Interviewer: The target is MazF, the toxin of the MazE/MazF pair, from Pseudomonadota.

Its sequence is: MPPMTSYRFGDIVLVPFPFSNLTESKQRPAVIVSPAAYQQARPDCILLAITSQIRAPLSYGEALIDDWKAAGLLKPSLFKPLIFTVEQSLIRRRLGALMQSDQETLGGIIRLIMQQGLSA

The starting nanobody is: QVQLVESGGGMVQPGGSLRLSCAASGFTFSNHYMSWVRRAPGKGPEWVSTIDPDGEYTSYAESVEGRFTISRDNAKNTLYLQMNSLKPEDTALYYCAKLKSKDVGGGYDYWGQGTQVTVSS

Modelled complex:
Amino acid sequence: MPPMTSYRFGDIVLVPFPFSNLTESKQRPAVIVSPAAYQQARPDCILLAITSQIRAPLSYGEALIDDWKAAGLLKPSLFKPLIFTVEQSLIRRRLGALMQSDQETLGGIIRLIMQQGLSA
Amino acid sequence: QVQLVESGGGMVQPGGSLRLSCAASGFTFSNHYMSWVRRAPGKGPEWVSTIDPDGEYTSYAESVEGRFTISRDNAKNTLYLQMNSLKPEDTALYYCAKLKSKDVGGGYDYWGQGTQVTVSS
Repeated sequence: MPPMTSYRFGDIVLVPFPFSNLTESKQRPAVIVSPAAYQQARPDCILLAITSQIRAPLSYGEALIDDWKAAGLLKPSLFKPLIFTVEQSLIRRRLGALMQSDQETLGGIIRLIMQQGLSA
Repeated sequence: QVQLVESGGGMVQPGGSLRLSCAASGFTFSNHYMSWVRRAPGKGPEWVSTIDPDGEYTSYAESVEGRFTISRDNAKNTLYLQMNSLKPEDTALYYCAKLKSKDVGGGYDYWGQGTQVTVSS
């Protein structure tokens, strides 16, 4: 993976997860939600978490990733509404990218949880 | 015209086993996540288990893990729940449920009438 690649909305990447209190660092898949212009202007990316631990019914802000295999994920997975930032230099690699219908689902999550305070 | 029809419930002693079935029709069964949900007397619905469309990945509530096994036969449009080592607290009405797809914060869009499981000595 080229180290100077500009990441885009919908890219699936492997990142260190900031929440871990374990004795070893864990790498987790996540999806880039910041536009390429953000990555070109800043040292970090804005990400949304992905998990393969699927419990039903889904919680607020969660949604299935229907084409997970085509996106480069190894297991059925879902989006979680856990948003965080990571320095671009800490991205281990790009696993793939969401298919268009899953990008639309991700857009729906973002509208649901971050639309408050936006003007028309 | 989606239908989910559960069967296989009954009365069983603690430690016993039952196998529930759910016959699905009116949709492309093999494209959808399916779940078992139960409702004990006087309680709200409790998620039991979920299986992916291909039957390769499963998940379970902690209270049933190691004792229950979800499976599916996509050729027969049938979902199953094998219940072993049954306990009195497993007594409930068990429902087969279809998980919504392409929906944020998705729940179930269809479920059956349920099949009763009663575990008593």

Designer: All structures and all gains or losses in binding here are computed predictions, with no measurement to confirm them.

Interviewer: Numbering sequentially along each chain, what do L99Y and S101T in the binder's CDR3 do?

Designer: Predicted affinity decreases, so the starting nanobody remains the working design. Binder L99 rests against target A56, and binder S101 only grazes target D66. The mutant cannot be placed reliably on the target. Tyrosine may be too bulky here, but the two effects are not separated.

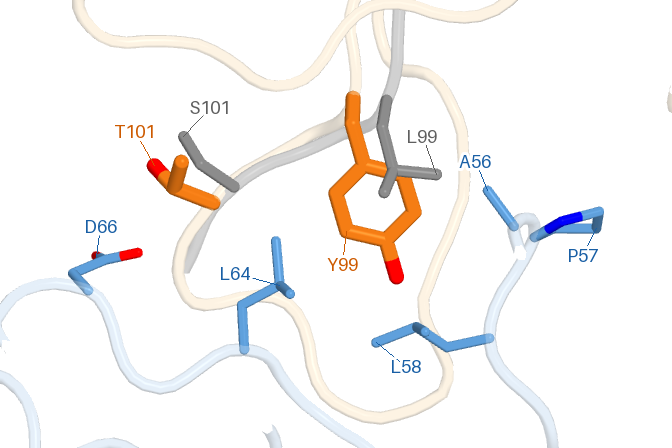
L99Y and S101T near target A56, P57, L58 and D66, with old side chains gray, new ones orange and target residues blue. The close-ups each come from a single predicted structure, whose polar contacts are dashed; the text counts only contacts that most of the models share.

Interviewer: What about L99I with G105V?

Designer: Predicted affinity increases, and both substitutions enter the working design. Binder I99 keeps the contact with target A56 and adds target L58, suggesting that its branching suits this nonpolar stretch of loop. Binder position 105 trades a backbone hydrogen bond with target E62 for hydrophobic contact with the target's helical L112. Binder T50 also gains a hydrogen bond to the backbone of target I54.

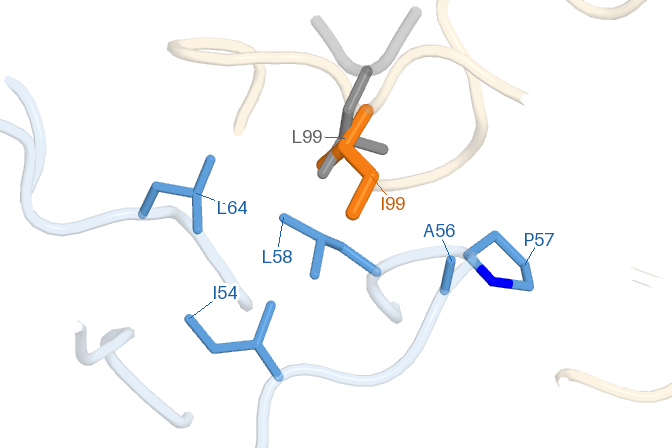
L99I beside target I54, A56, L58 and L64.

Interviewer: And I99Y alone?

Designer: It brings a large decrease in predicted affinity, so isoleucine stays. The fit against target A56 and L58 gives way to no dependable binding arrangement. I infer that this spot accommodates an aliphatic side chain much better than a large ring with a polar tip.

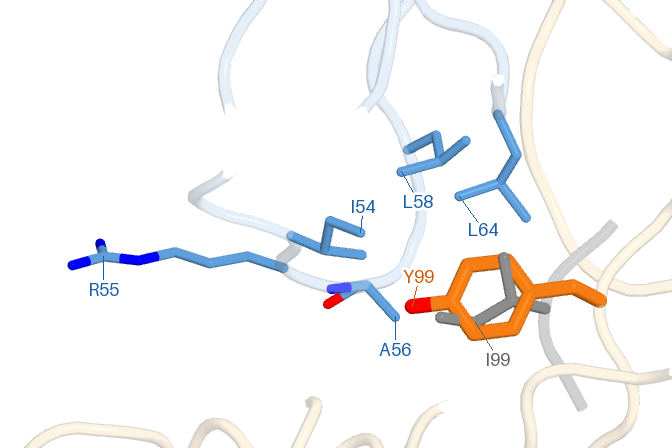
I99Y beside target A56, L58 and L64.

Interviewer: How does Y33I in CDR1 fare together with I99L?

Designer: Predicted affinity decreases sharply, and neither is kept. Binder Y33 lies against target I54, L64 and P76, a hydrophobic patch that isoleucine may be too small to span. The mutant's placement is uncertain, however, and returning to leucine at binder position 99 could share the blame.

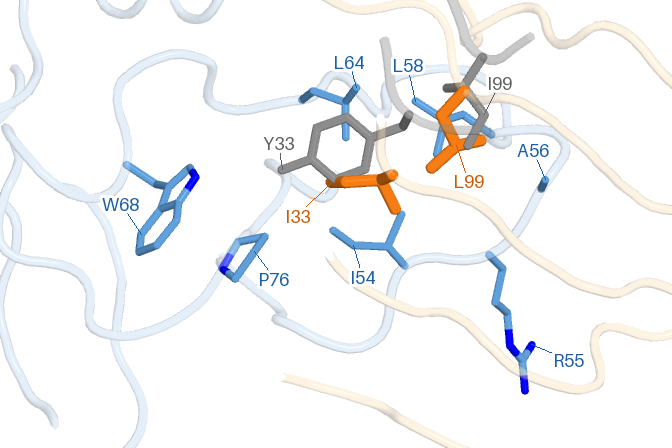
Y33I and I99L with target I54, A56, L58, L64 and P76.

Interviewer: What happens with T50K in CDR2 and G107A in CDR3?

Designer: There is a large decrease in predicted affinity, and both are dropped. In the working design, binder T50 touches target I54 and hydrogen-bonds to its backbone, while binder G107 pairs backbone to backbone with target L58. A long, charged lysine or an added methyl could disturb such close approaches, though no trustworthy structure of the mutant shows which.

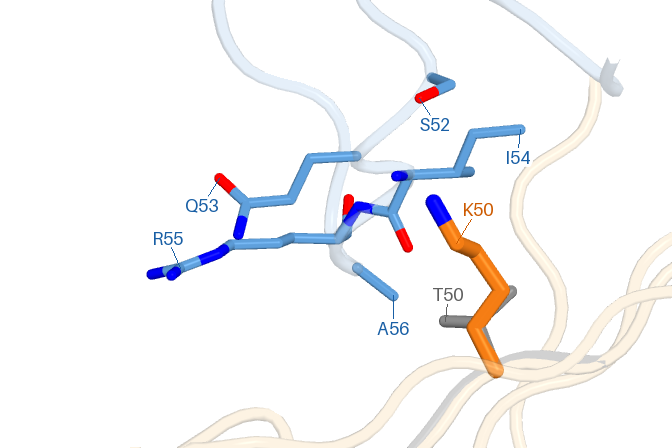
T50K laid onto the earlier design's pose, near target Q53, I54 and R55.

Interviewer: And D52F with G106D?

Designer: Predicted affinity decreases greatly, leaving the working design as it is. Binder D52 only brushes target P76, and binder G106 sits at the edge of target L58 and S59. These faint contacts do not explain the loss, and the mutant has no reliable placement.

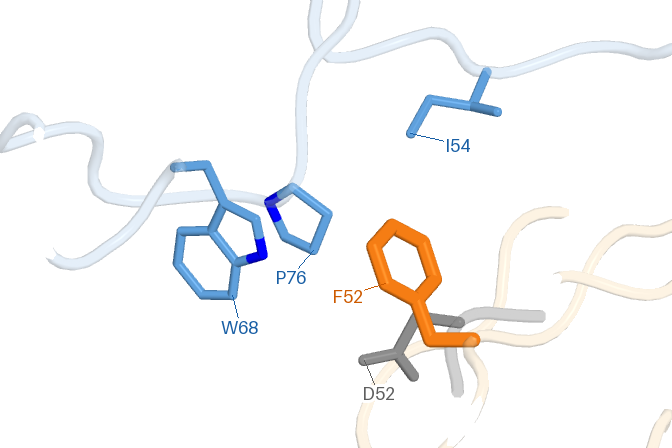
D52F near target I54, W68 and P76.

Interviewer: What does V105G do?

Designer: Predicted affinity is about unchanged, and valine stays. Glycine gives up most of the contact with target L112, and binder S59 loses its hydrogen bond to the backbone of target I54, both at little apparent cost. Since this mutant differs from the start only by L99I, the isoleucine probably supplies most of the earlier gain.

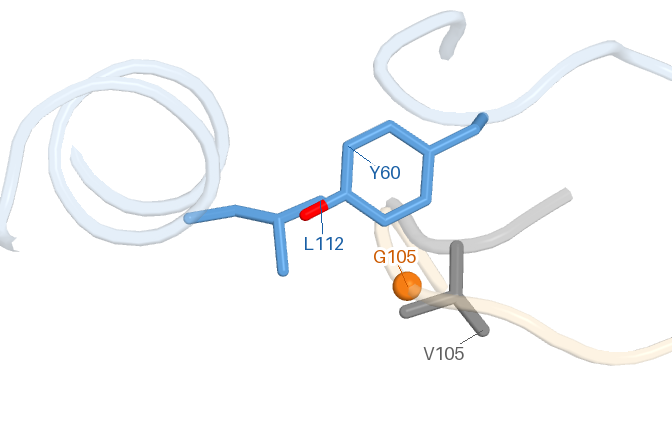
V105G near target Y60 and L112.

Interviewer: How about I99F with K102T?

Designer: This pair decreases predicted affinity steeply and is set aside. Binder K102 forms salt bridges with target D66 and D102 and a hydrogen bond with target T105, and threonine cannot supply that charge. The mutant yields no convincing complex, which echoes I99Y and makes a ring beside target A56 and L58 a plausible culprit.

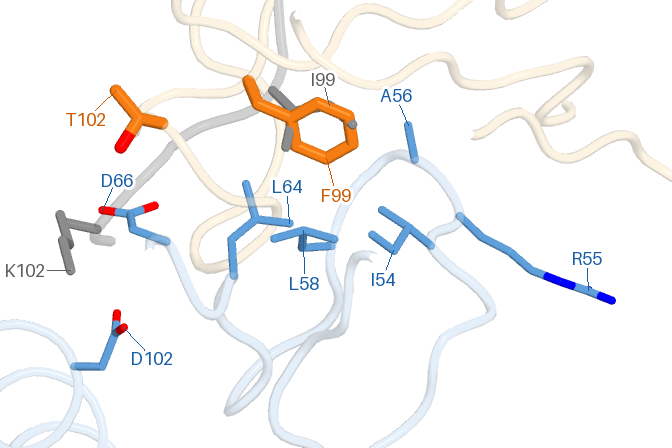
I99F and K102T laid onto the earlier design's pose, near target A56, L58, D66 and D102.

Interviewer: And K102T paired with V104K?

Designer: Predicted affinity holds roughly level, and neither is adopted. Binder T102 replaces the salt bridges with a hydrogen bond to target D66 and contact with target L64. Binder V104 has a backbone bond to target G61 and nestles against target G108, I109 and L112, whereas lysine finds no lasting partner. The nanobody shifts, losing some other contacts but bringing its S35 and V37 onto target A56, which may compensate.

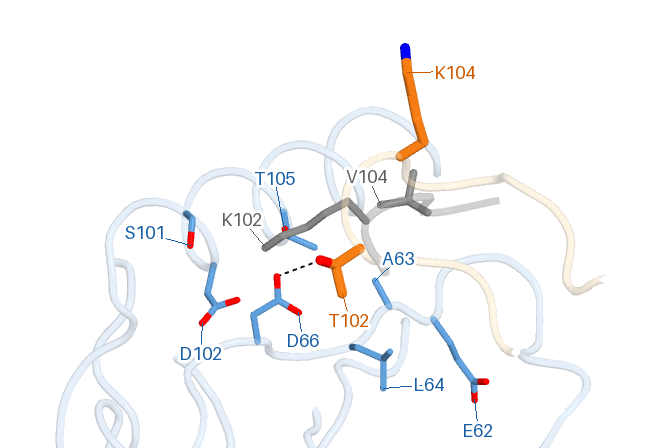
K102T and V104K with target L64, D66, D102 and T105.

Interviewer: What comes of Y108N in CDR3?

Designer: Predicted affinity increases, and the substitution is carried forward. The tyrosine covers target A56 and P57 and hydrogen-bonds to the A56 backbone, while asparagine makes no persistent contact. Instead, binder S35 and V37 now reach target A56, and binder W111 meets target P57, although binder S59 loses its bond to target I54. Removing the ring seems to let the target loop settle against the nanobody's framework.

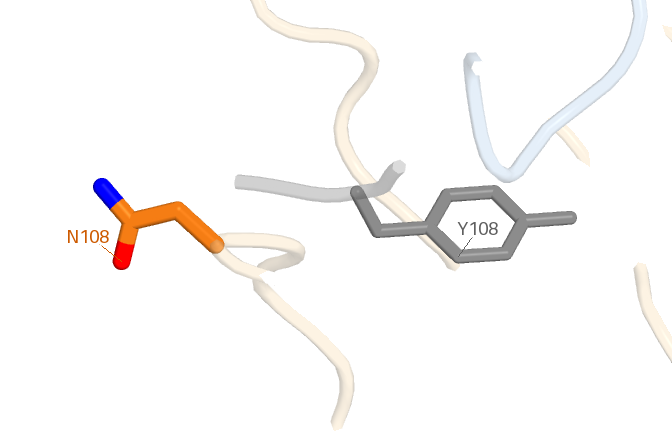
Y108N, with the old binder laid onto the new pose and no target residue near enough to draw.

Interviewer: What about K102R with D109E?

Designer: The result is an increase in predicted affinity, and both join the working design. Arginine loses the lysine's salt bridges and only skims target D66, S101 and T105, and binder S35 eases off target A56. Binder E109 retains contact with target P57 and adds a hydrogen bond to the backbone of target L58. Glutamate's longer reach is a plausible explanation, but neither substitution appears alone.

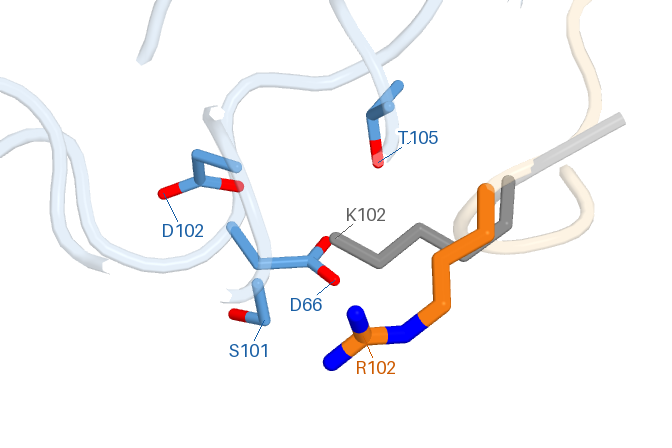
K102R near target D66, S101, D102 and T105.

Interviewer: How does Y33F fare?

Designer: It makes little difference to predicted affinity, so tyrosine remains. Phenylalanine covers the same target residues, I54, L64 and P76. That suggests the ring does the work on this patch and the hydroxyl is dispensable.

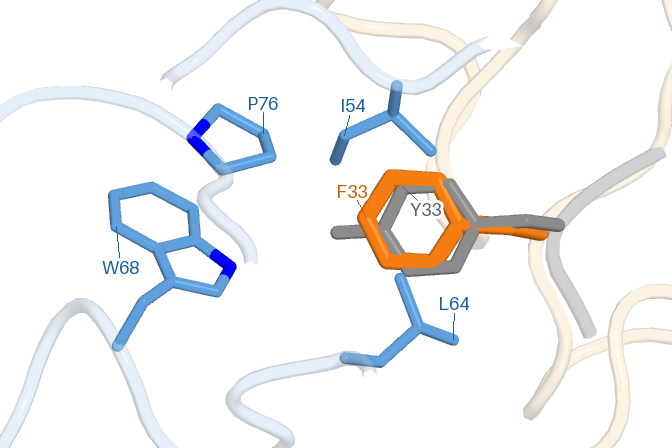
Y33F beside target I54, L64, W68 and P76.

Interviewer: And S59Y in CDR2 with V104N?

Designer: Predicted affinity decreases markedly, and the mutant is discarded. Binder Y59 gains contact with target I54, and binder V105 with target I109, but binder N104 lets go of target G61 and the helix. The hydrogen bonds from binder S101 to target D66 and from binder V105 to target Y60 also vanish. Losing valine may unseat CDR3 here, although the earlier mutant containing V104K tolerates its loss in a shifted pose.

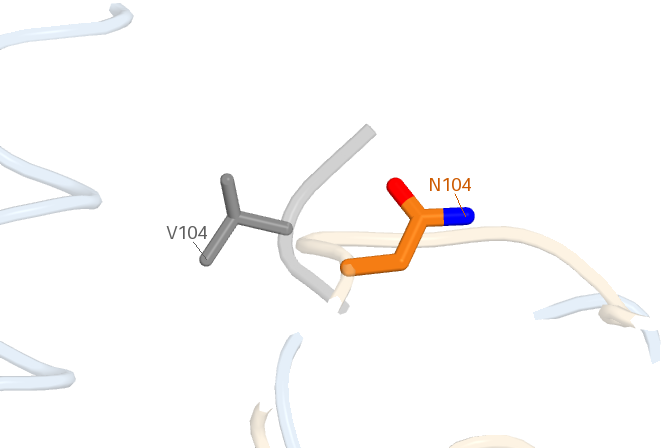
V104N, with the old binder laid onto the new pose and no target residue within drawing range.

Interviewer: What do I99Y and K100V do together?

Designer: They produce a large decrease in predicted affinity and are not retained. Binder I99 now sits among target A56, L58 and L64, while binder K100 hardly reaches target L64. No credible complex emerges, as with every aromatic residue tried at binder position 99, though K100V may contribute.

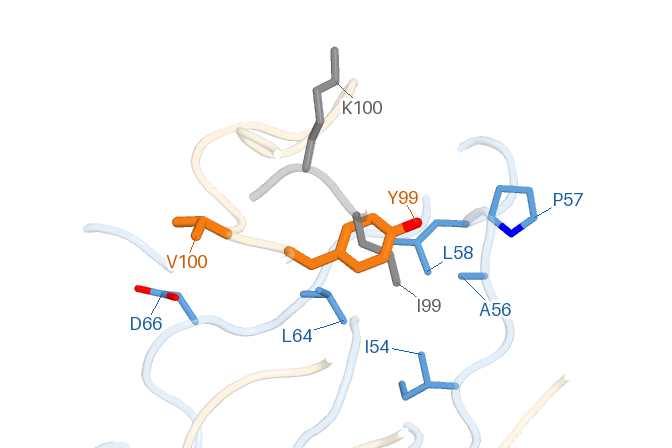
I99Y and K100V near target A56, L58, L64 and D66.

Interviewer: What about G106Y?

Designer: Predicted affinity decreases, so glycine stays. It has only glancing contact with target L58 and S59, whereas tyrosine leans on target L112. However, binder S101, V105 and G107 lose their hydrogen bonds to target D66, Y60 and L58, respectively. Glycine probably permits the loop shape that aligns those bonds.

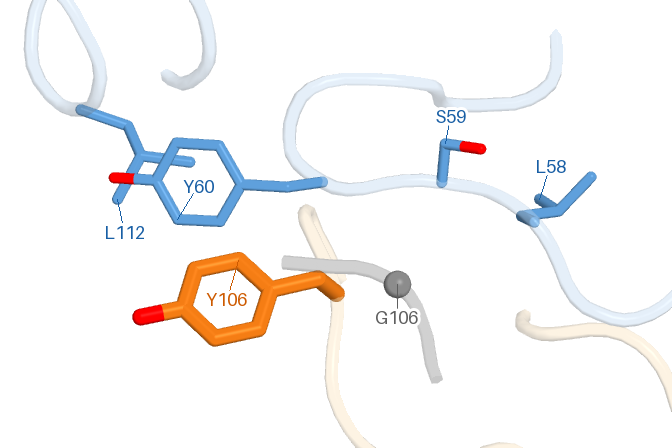
G106Y with target L58, S59, Y60 and L112.

Interviewer: And Y33D with S35Y, both in CDR1?

Designer: Predicted affinity decreases by a wide margin, and both are rejected. Aspartate would put a charge against the target's nonpolar I54, L64 and P76, and tyrosine may crowd the place where binder S35 just reaches target A56. With the mutant's position unresolved, either could be responsible.

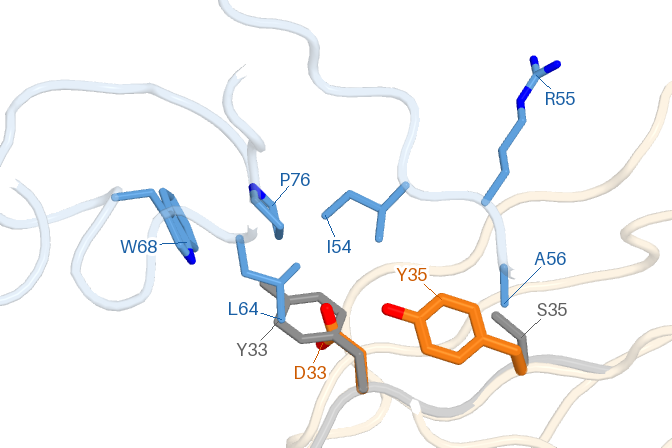
Y33D and S35Y laid onto the earlier design's pose, near target I54, A56, L64 and P76.

Interviewer: How does S35Y fare with Y57K in CDR2?

Designer: The decrease in predicted affinity is large, and the working design stands. Binder Y57 rests on target W68 and P76, rings that lysine would probably match less well. This mutant also lacks a dependable placement. S35Y is common to both losses, but each also removes an interface tyrosine, so the cause stays open.

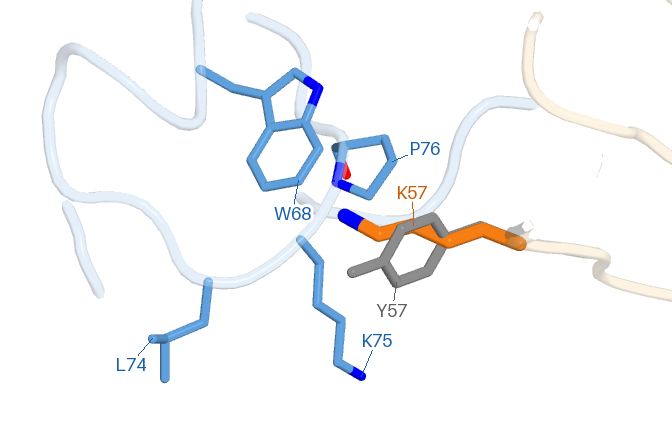
Y57K laid onto the earlier design's pose, near target W68, L74, K75 and P76.

Interviewer: Which design comes out best overall?

Designer: The one carrying L99I, K102R, G105V, Y108N and D109E. Its predicted affinity is far higher than the starting nanobody's, with moderate confidence in the modelled interface.

Its sequence is: QVQLVESGGGMVQPGGSLRLSCAASGFTFSNHYMSWVRRAPGKGPEWVSTIDPDGEYTSYAESVEGRFTISRDNAKNTLYLQMNSLKPEDTALYYCAKIKSRDVVGGNEYWGQGTQVTVSS

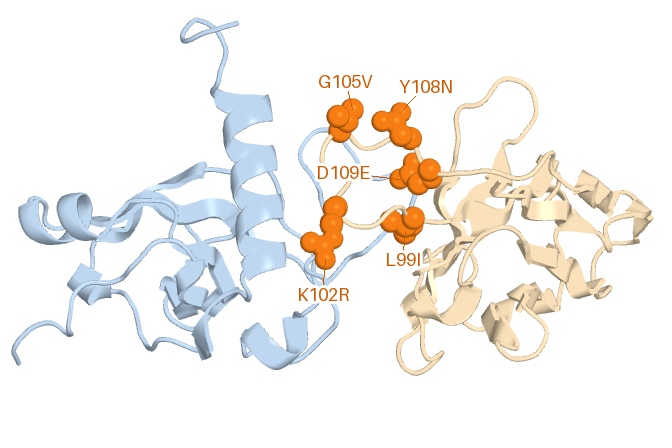
The whole final complex, with the target pale blue, the binder pale orange and side chains that differ from the start as orange spheres.

Interviewer: So what does this target want from a binder?

Designer: The predictions favor close nonpolar contact and hydrogen bonds to exposed backbone along the target loop from I54 to L64. Binder position 99 does best with isoleucine against target A56, L58 and L64. Binder position 33 suits an aromatic ring over target I54, L64 and P76, with binder Y57 alongside on target W68 and P76. A smaller residue at binder position 108 appears to let framework V37 and W111 join W47 around target R55 to P57.

They also favor keeping the backbone of that loop engaged through binder T50, V104, V105, G107 and E109, with glycine at binder position 106 and the valines against the helix near target L112. Salt bridges from binder position 102 appear dispensable. The predictions argue most clearly against aromatic residues at binder positions 99 and 106. On the weaker evidence of paired substitutions, they also discourage removing the binder's rings at 33 and 57 or enlarging its small residues at 35, 50 and 107.